Fitting a helical minibinder to a streptococcal zinc ribbon domain protein

The starting design is an 80-residue minibinder that lays its first and third helices along two helices of a zinc ribbon domain protein from Streptococcus. All structures and outcomes here are computed predictions, not measurements.

Target sequence: MDKEEQLTQEHLGRVKAIDEAAWRCWDLQQEATKQTETLNEELCYFCRDLPGASLSQAIWALEDERDKLLAKIRQKENELEEARSEENKSYNQAVEELQEQQKKERRQEESLSMLKRRLDLSIAHVSFLGLQSDKSKGRFRCKECRYEWEAALDSVTGRKSCQQCGVSFEK

Starting design: GMSEEELFEIIAEIIKLLIKLMKKAEDGEDSGFSMKKIIKAFEKLEDIAEDDKEFVLKALKLAKKAIKFFAKFYKEVKEI

Predicted structure:
Amino acid sequence: MDKEEQLTQEHLGRVKAIDEAAWRCWDLQQEATKQTETLNEELCYFCRDLPGASLSQAIWALEDERDKLLAKIRQKENELEEARSEENKSYNQAVEELQEQQKKERRQEESLSMLKRRLDLSIAHVSFLGLQSDKSKGRFRCKECRYEWEAALDSVTGRKSCQQCGVSFEK
Amino acid sequence: GMSEEELFEIIAEIIKLLIKLMKKAEDGEDSGFSMKKIIKAFEKLEDIAEDDKEFVLKALKLAKKAIKFFAKFYKEVKEI
């Protein structure tokens, strides 16, 4: 599985978890509303023959507590929405950075391929072995005697002939 | 027995107690308070007429049901 696909699968998993939590919030809101209505009906029935003033206060306190519970659920929903937005931003940034790094690597490979072709067209009897840790230098090998040396890439091989065997590198 | 006004005030106090307990359940605090202990204590009282006693016990059991309901929902919201 390549790195971009792995990022996408991890993102989809986190979004799924957030969306499932949001559905649980919605389910809780429906259940809390229904159960509070049932409690109010039971309280009203239980107290149906009593004078109403203090009962009204008790019913209002229960409804106030229901509203506080629903507000907490809505607060959790807002937190989940913010988490979803932050996850989307984080994922988009990670994908963009990965794609830019891959583009940079491809351009470096293309530049090296073009350099090797220029060397092959202008130079005979020399193999290009790769870049050194100082990217301005390459390692070269004489095809005739297999002597190896380092040279700056802008001077091609740094020599017109092999230092060891004398073969000419000029075409 | 008790007058209707007295029974009504007991029910109002039970609802106020329920609100206090719901606040403690929201905060995750254990108050050491037990509705079960209150119900058992009230069942043992012999100074109150049986009809008044039965009425208050039903109100206490309703409050216990409400406390369990809100405690469950506060816990579930916190776990999301």

The binder's first helix runs from the target loop around L50 toward target K72. Its third helix sets F55 against target F46, pairs K65 with target E42, and presents the aromatic cluster F69, F70, F73 and Y74. Each candidate below mutates the best design so far.

The first candidate carries I19M, A59G and F73L, and computed binding goes up. L73 keeps target E31, A32 and L69 but loses L28 and Q35, while M19 and G59 only graze target A61 and F46, respectively. These thinner contacts do not explain the gain. All three mutations are carried forward.

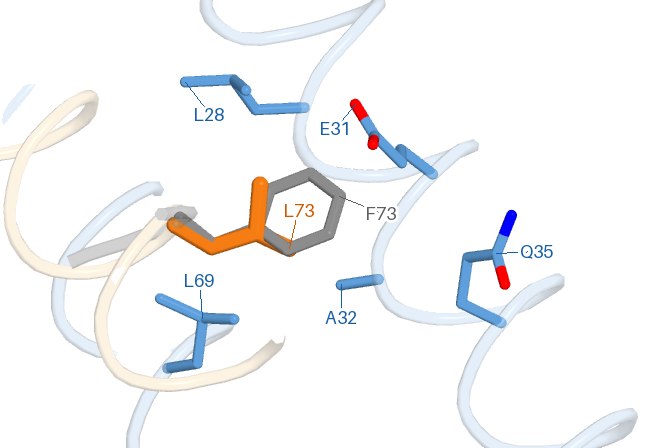
Binder F73L beside target L28, E31, A32, Q35 and L69, with the old side chain gray, the new one orange and target residues blue. Each close-up shows one of several predicted models, with close polar atoms joined by dashes; some don't hold up in repeat predictions, and the text doesn't count them.

With K65A, Y74D and E76R, predicted binding is weaker. D74 and R76 form salt bridges with target K72 and E31, respectively. These apparently cannot repay the loss of binder K65's bridge to target E42 and of the tyrosine's packing and hydrogen bond to target E65.

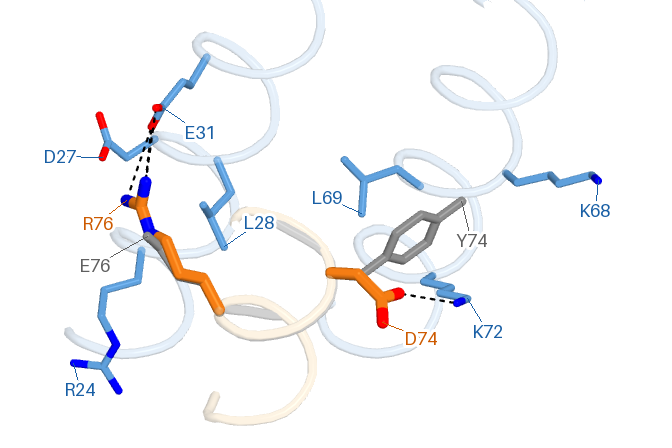
Binder Y74D and E76R near target L28, E31, L69 and K72.

M22G, L62V and K72A together weaken the modelled interaction. Glycine gives up target E65, valine keeps target L43 but no longer reaches E42, and alanine loses a faint touch on target E31. The binder also shifts, perhaps because the smaller side chains support it less well.

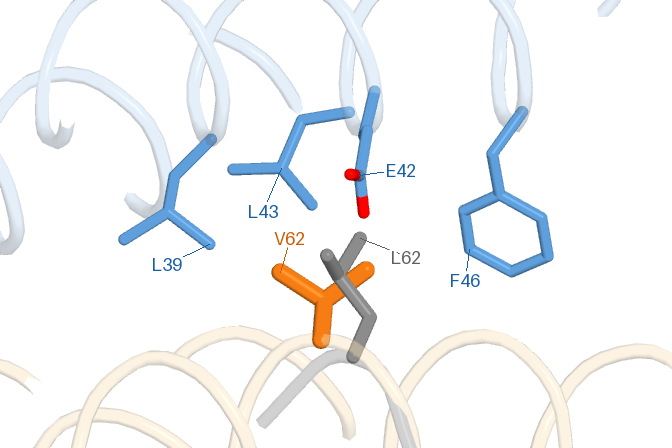
Binder L62V among target L39, E42, L43 and F46.

The predicted effect of G59E, F69S and Y74R is strongly negative. The binder can no longer be placed reliably, so its new contacts are unknown. Plausible causes include removing the rings that lay against target Q35 and L69, and putting a charge beside the nonpolar target F46.

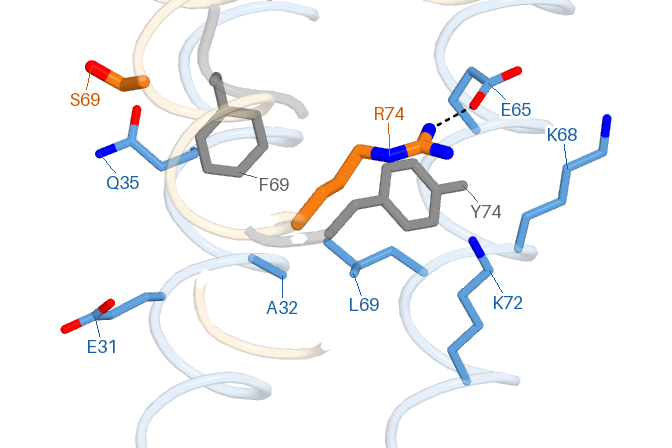
Binder Y74R and F69S with target E31, Q35, E65, L69 and K72.

Next come L7I, K16I, M19L and L73M, and predicted binding is much stronger. I16 meets target Q57, where lysine had no lasting contact, L19 settles against target A61 and E65, and the longer, flexible M73 reaches target L28. I7 stays off the interface. Better packing on both helices probably helps, although the binder also shifts and no mutation is tested alone. This becomes the best design so far.

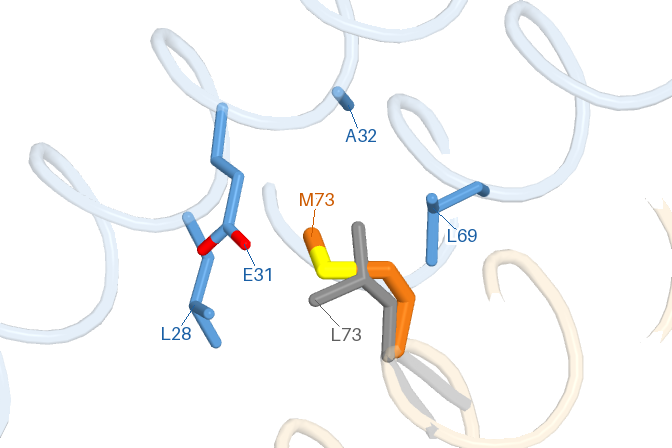
Binder L73M beside target L28, E31, A32 and L69.

Computed binding goes down sharply with L19V, F70Q and E76V, and the model finds no dependable placement. Previously, L19 rested on target A61 and E65, F70 covered target E65, R66 and L69, and E76 paired with target R24. Shortening the leucine, making the ring polar or removing the charge could each contribute.

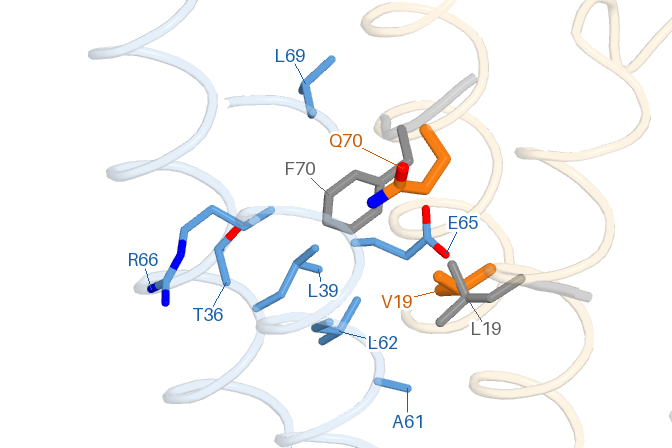
Binder F70Q and L19V near target A61, E65, R66 and L69.

S3T, E5K and F8S leave predicted binding about the same, so they are not kept. T3 stays clear of the target, K5 loosens its hold on the target loop, and S8 gives up the ring's packing around target F46, C47 and L55. Despite its broad contacts, binder F8 appears dispensable.

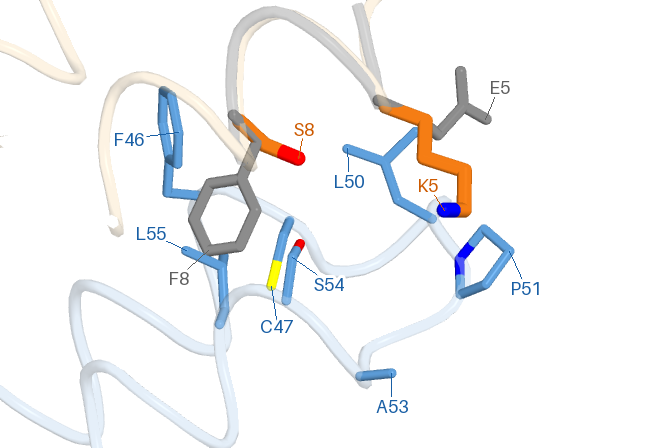
Binder F8S and E5K by target F46, C47, L50, A53 and L55.

A candidate with E26W, F55Y and Y74M is expected to be a much weaker binder. W26 still lies against target K72, and Y55 trades contact with target L50 for a hydrogen bond to the backbone of F46. M74 merely brushes target L69, so losing the tyrosine's packing and its bond to target E65 is a likely cost.

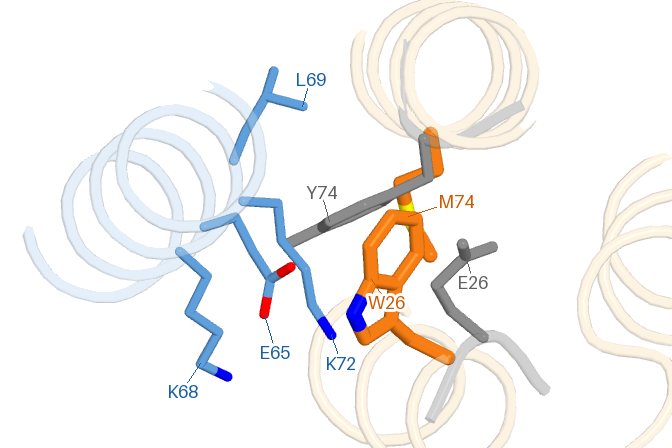
Binder Y74M and E26W with target E65, K68, L69 and K72.

With M35E, F55K, K58E and Y74S, the modelled interaction gets much weaker. Serine retains a hydroxyl but seems too short to bond with target E65. K55 bonds to the backbone of target F46, but leaves L50 and brings positive charge near target R48. E58 still touches target F46, and E35 lies outside the interface.

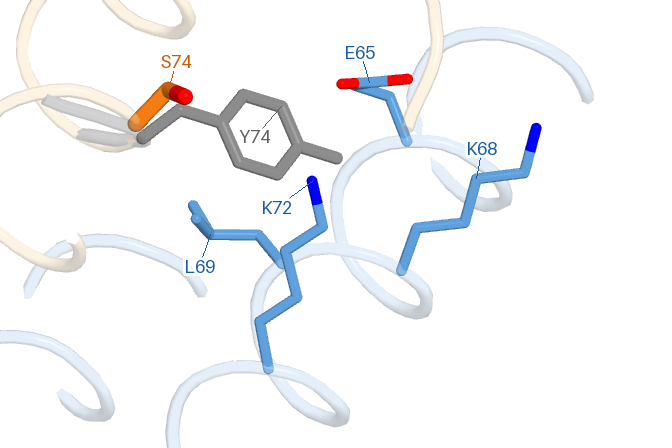
Binder Y74S facing target E65, K68, L69 and K72.

F55W, L62F and K65S have a large negative predicted effect. W55 keeps target F46 and L50, and F62 adds target L39 and L62 to its partners, but S65 loses the salt bridge to target E42. The missing bridge may matter, or the bulkier side chains may disturb the fit, since the first helix also loses some contact with the target loop.

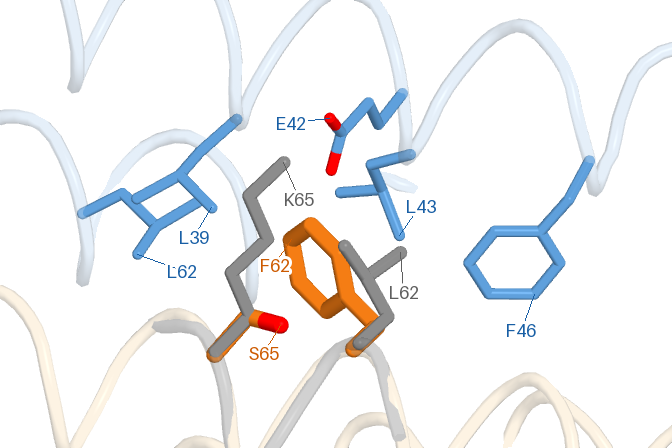
Binder L62F and K65S among target L39, E42, L43, F46 and L62.

Predicted binding is far weaker after F8I, E26I, K65Q and E76P. I8 remains packed, but I26 leaves target K72, and the salt bridges from binder positions 65 and 76 to target E42 and R24 disappear. Proline, which lacks a backbone amide hydrogen, may also disrupt the third helix.

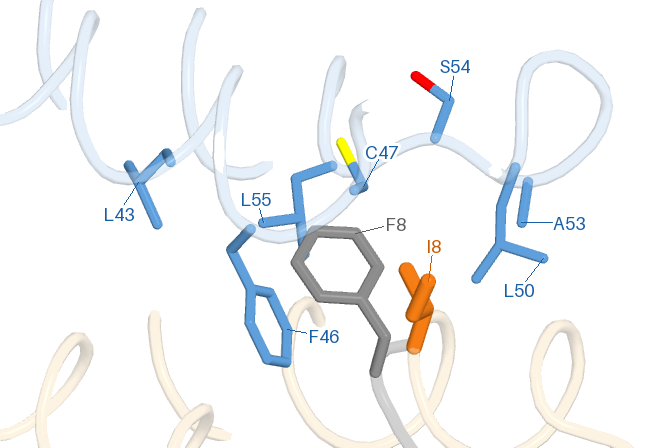
Binder F8I beside target F46, C47, L50 and L55.

Combining I14L, K23E, F55H and K78R sends computed binding down steeply. E23 turns a repulsion with target K68 into a salt bridge, but now sits near the negative target E65. The more polar H55 loses target L50 and scarcely meets F46, while contacts at binder positions 14 and 78 are unchanged. The new repulsion and the lost hydrophobic packing are both plausible causes.

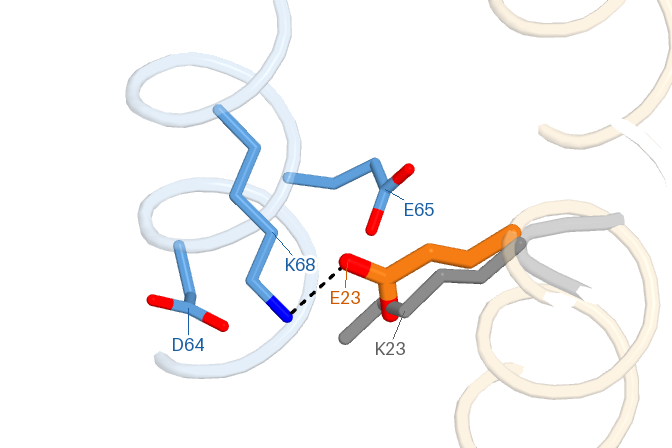
Binder K23E near target D64, E65 and K68.

With E4K, E5K and F8S, the modelled interaction gets stronger. K4 stays on target L50, K5 keeps target G52 and A53, and S8 makes only glancing contacts. E5K and F8S were neutral alongside S3T, which points to adding E4K or retaining S3 as the difference. Positive charge may suit this acidic target, but no new salt bridge accounts for the gain. This is now the best design so far.

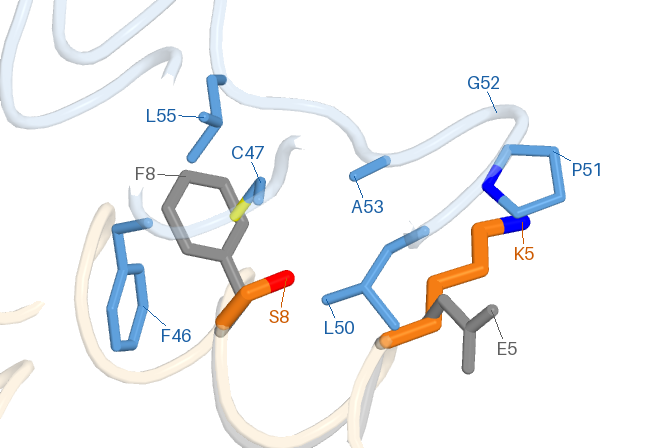
Binder F8S and E5K with target F46, L50, G52, A53 and L55.

K5F, L19Y and D27S make predicted binding much weaker. F5 leaves target G52 and A53 and only skims P51, while binder position 27 stays out of contact. Y19 still meets target A61, though its ring may be too bulky there.

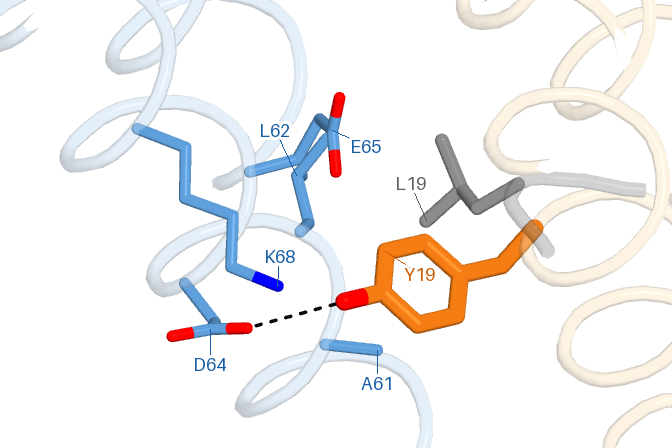
Binder L19Y beside target A61, D64, E65 and K68.

For I16W, D27E, F69L and Y74F, the predicted effect is negative. W16 swaps target A58 for A61, L69 exchanges target E31 and A32 for L39, and E27 has no steady partner. F74 preserves the aromatic packing but cannot hydrogen-bond to target E65. This suggests that the hydroxyl matters, although the accompanying mutations prevent a clean test.

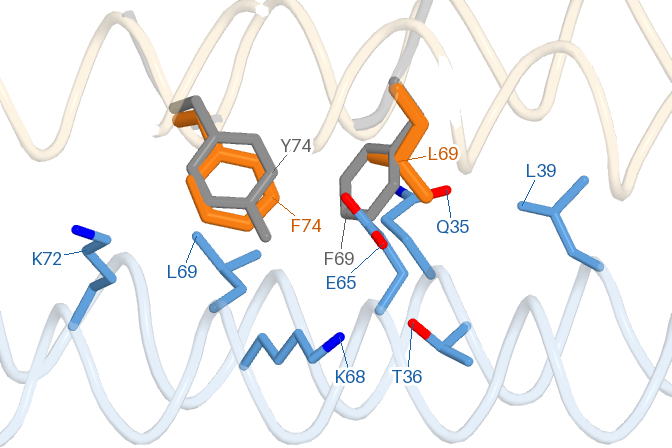
Binder Y74F and F69L with target Q35, L39, E65, L69 and K72.

Computed binding is essentially unchanged by K4R, K5R, M22L and M73L, which are not adopted. The arginines keep the charge and loop contacts of the lysines. L22 eases off target E65 and L73 loses target L28, losses that are either minor or offset, perhaps by binder I15 reaching target L62.

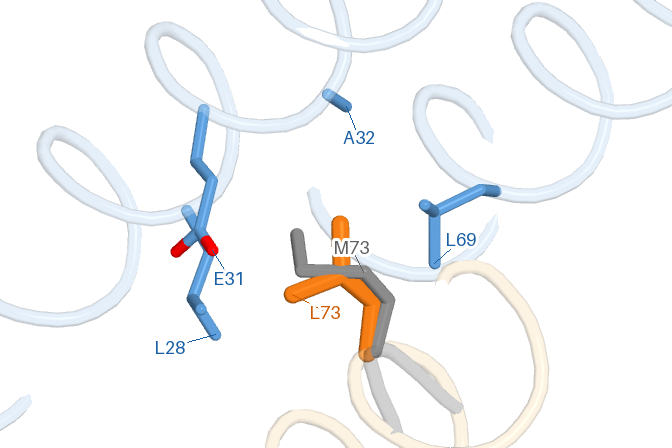
Binder M73L beside target L28, E31, A32 and L69.

L19I, G59F and Y74F are expected to give a far weaker binder. I19 adds contact with target E65 and F59 lies against target L43 and F46, but F74 again lacks the hydrogen bond. The first helix also loses target G52, A53 and A58, so a ring in place of glycine may push the partners out of register.

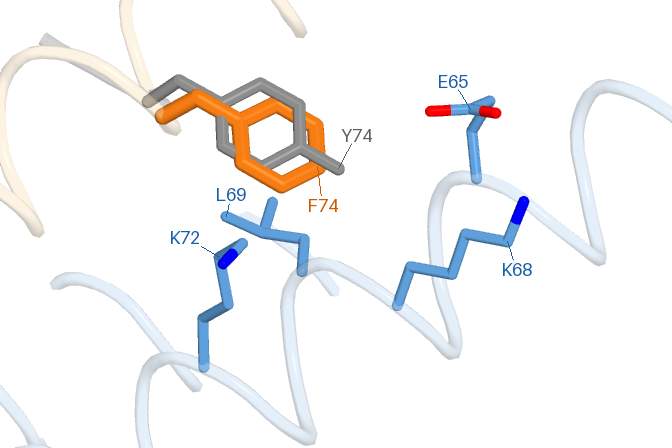
Binder Y74F facing target E65, K68, L69 and K72.

The best design overall is the one produced by E4K, E5K and F8S. It differs from the start by E4K, E5K, L7I, F8S, K16I, I19L, A59G and F73M. Its predicted binding is much stronger than the starting design's, and its interface is modelled with confidence.

Final design: GMSKKEISEIIAEIIILLLKLMKKAEDGEDSGFSMKKIIKAFEKLEDIAEDDKEFVLKGLKLAKKAIKFFAKMYKEVKEI

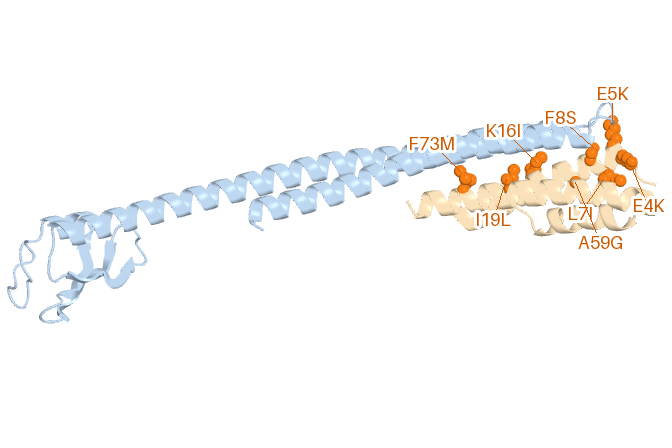
The final complex, with the target pale blue, the binder pale orange and side chains that differ from the start as orange spheres.

Against this target, the predictions favor a third helix that combines hydrophobic packing with well-placed polar groups. Binder F55 covers target F46 and L50, a leucine at 62 fits against target L43, the F69 and F70 rings meet both target helices, and M73 reaches target L28. Binder K65 supplies a salt bridge to target E42, and Y74 both packs and hydrogen-bonds to target E65. Every candidate that alters binder position 55, 62, 65, 69, 70 or 74 has weaker predicted binding, though always alongside other mutations.

On the first helix, the predictions favor positive side chains at 4 and 5 beside the target loop and medium-sized aliphatic ones at 16 and 19, while serine suffices at 8. They argue against large rings at binder positions 19, 59 and 62, against proline in the third helix, and against giving up established packing for a new salt bridge.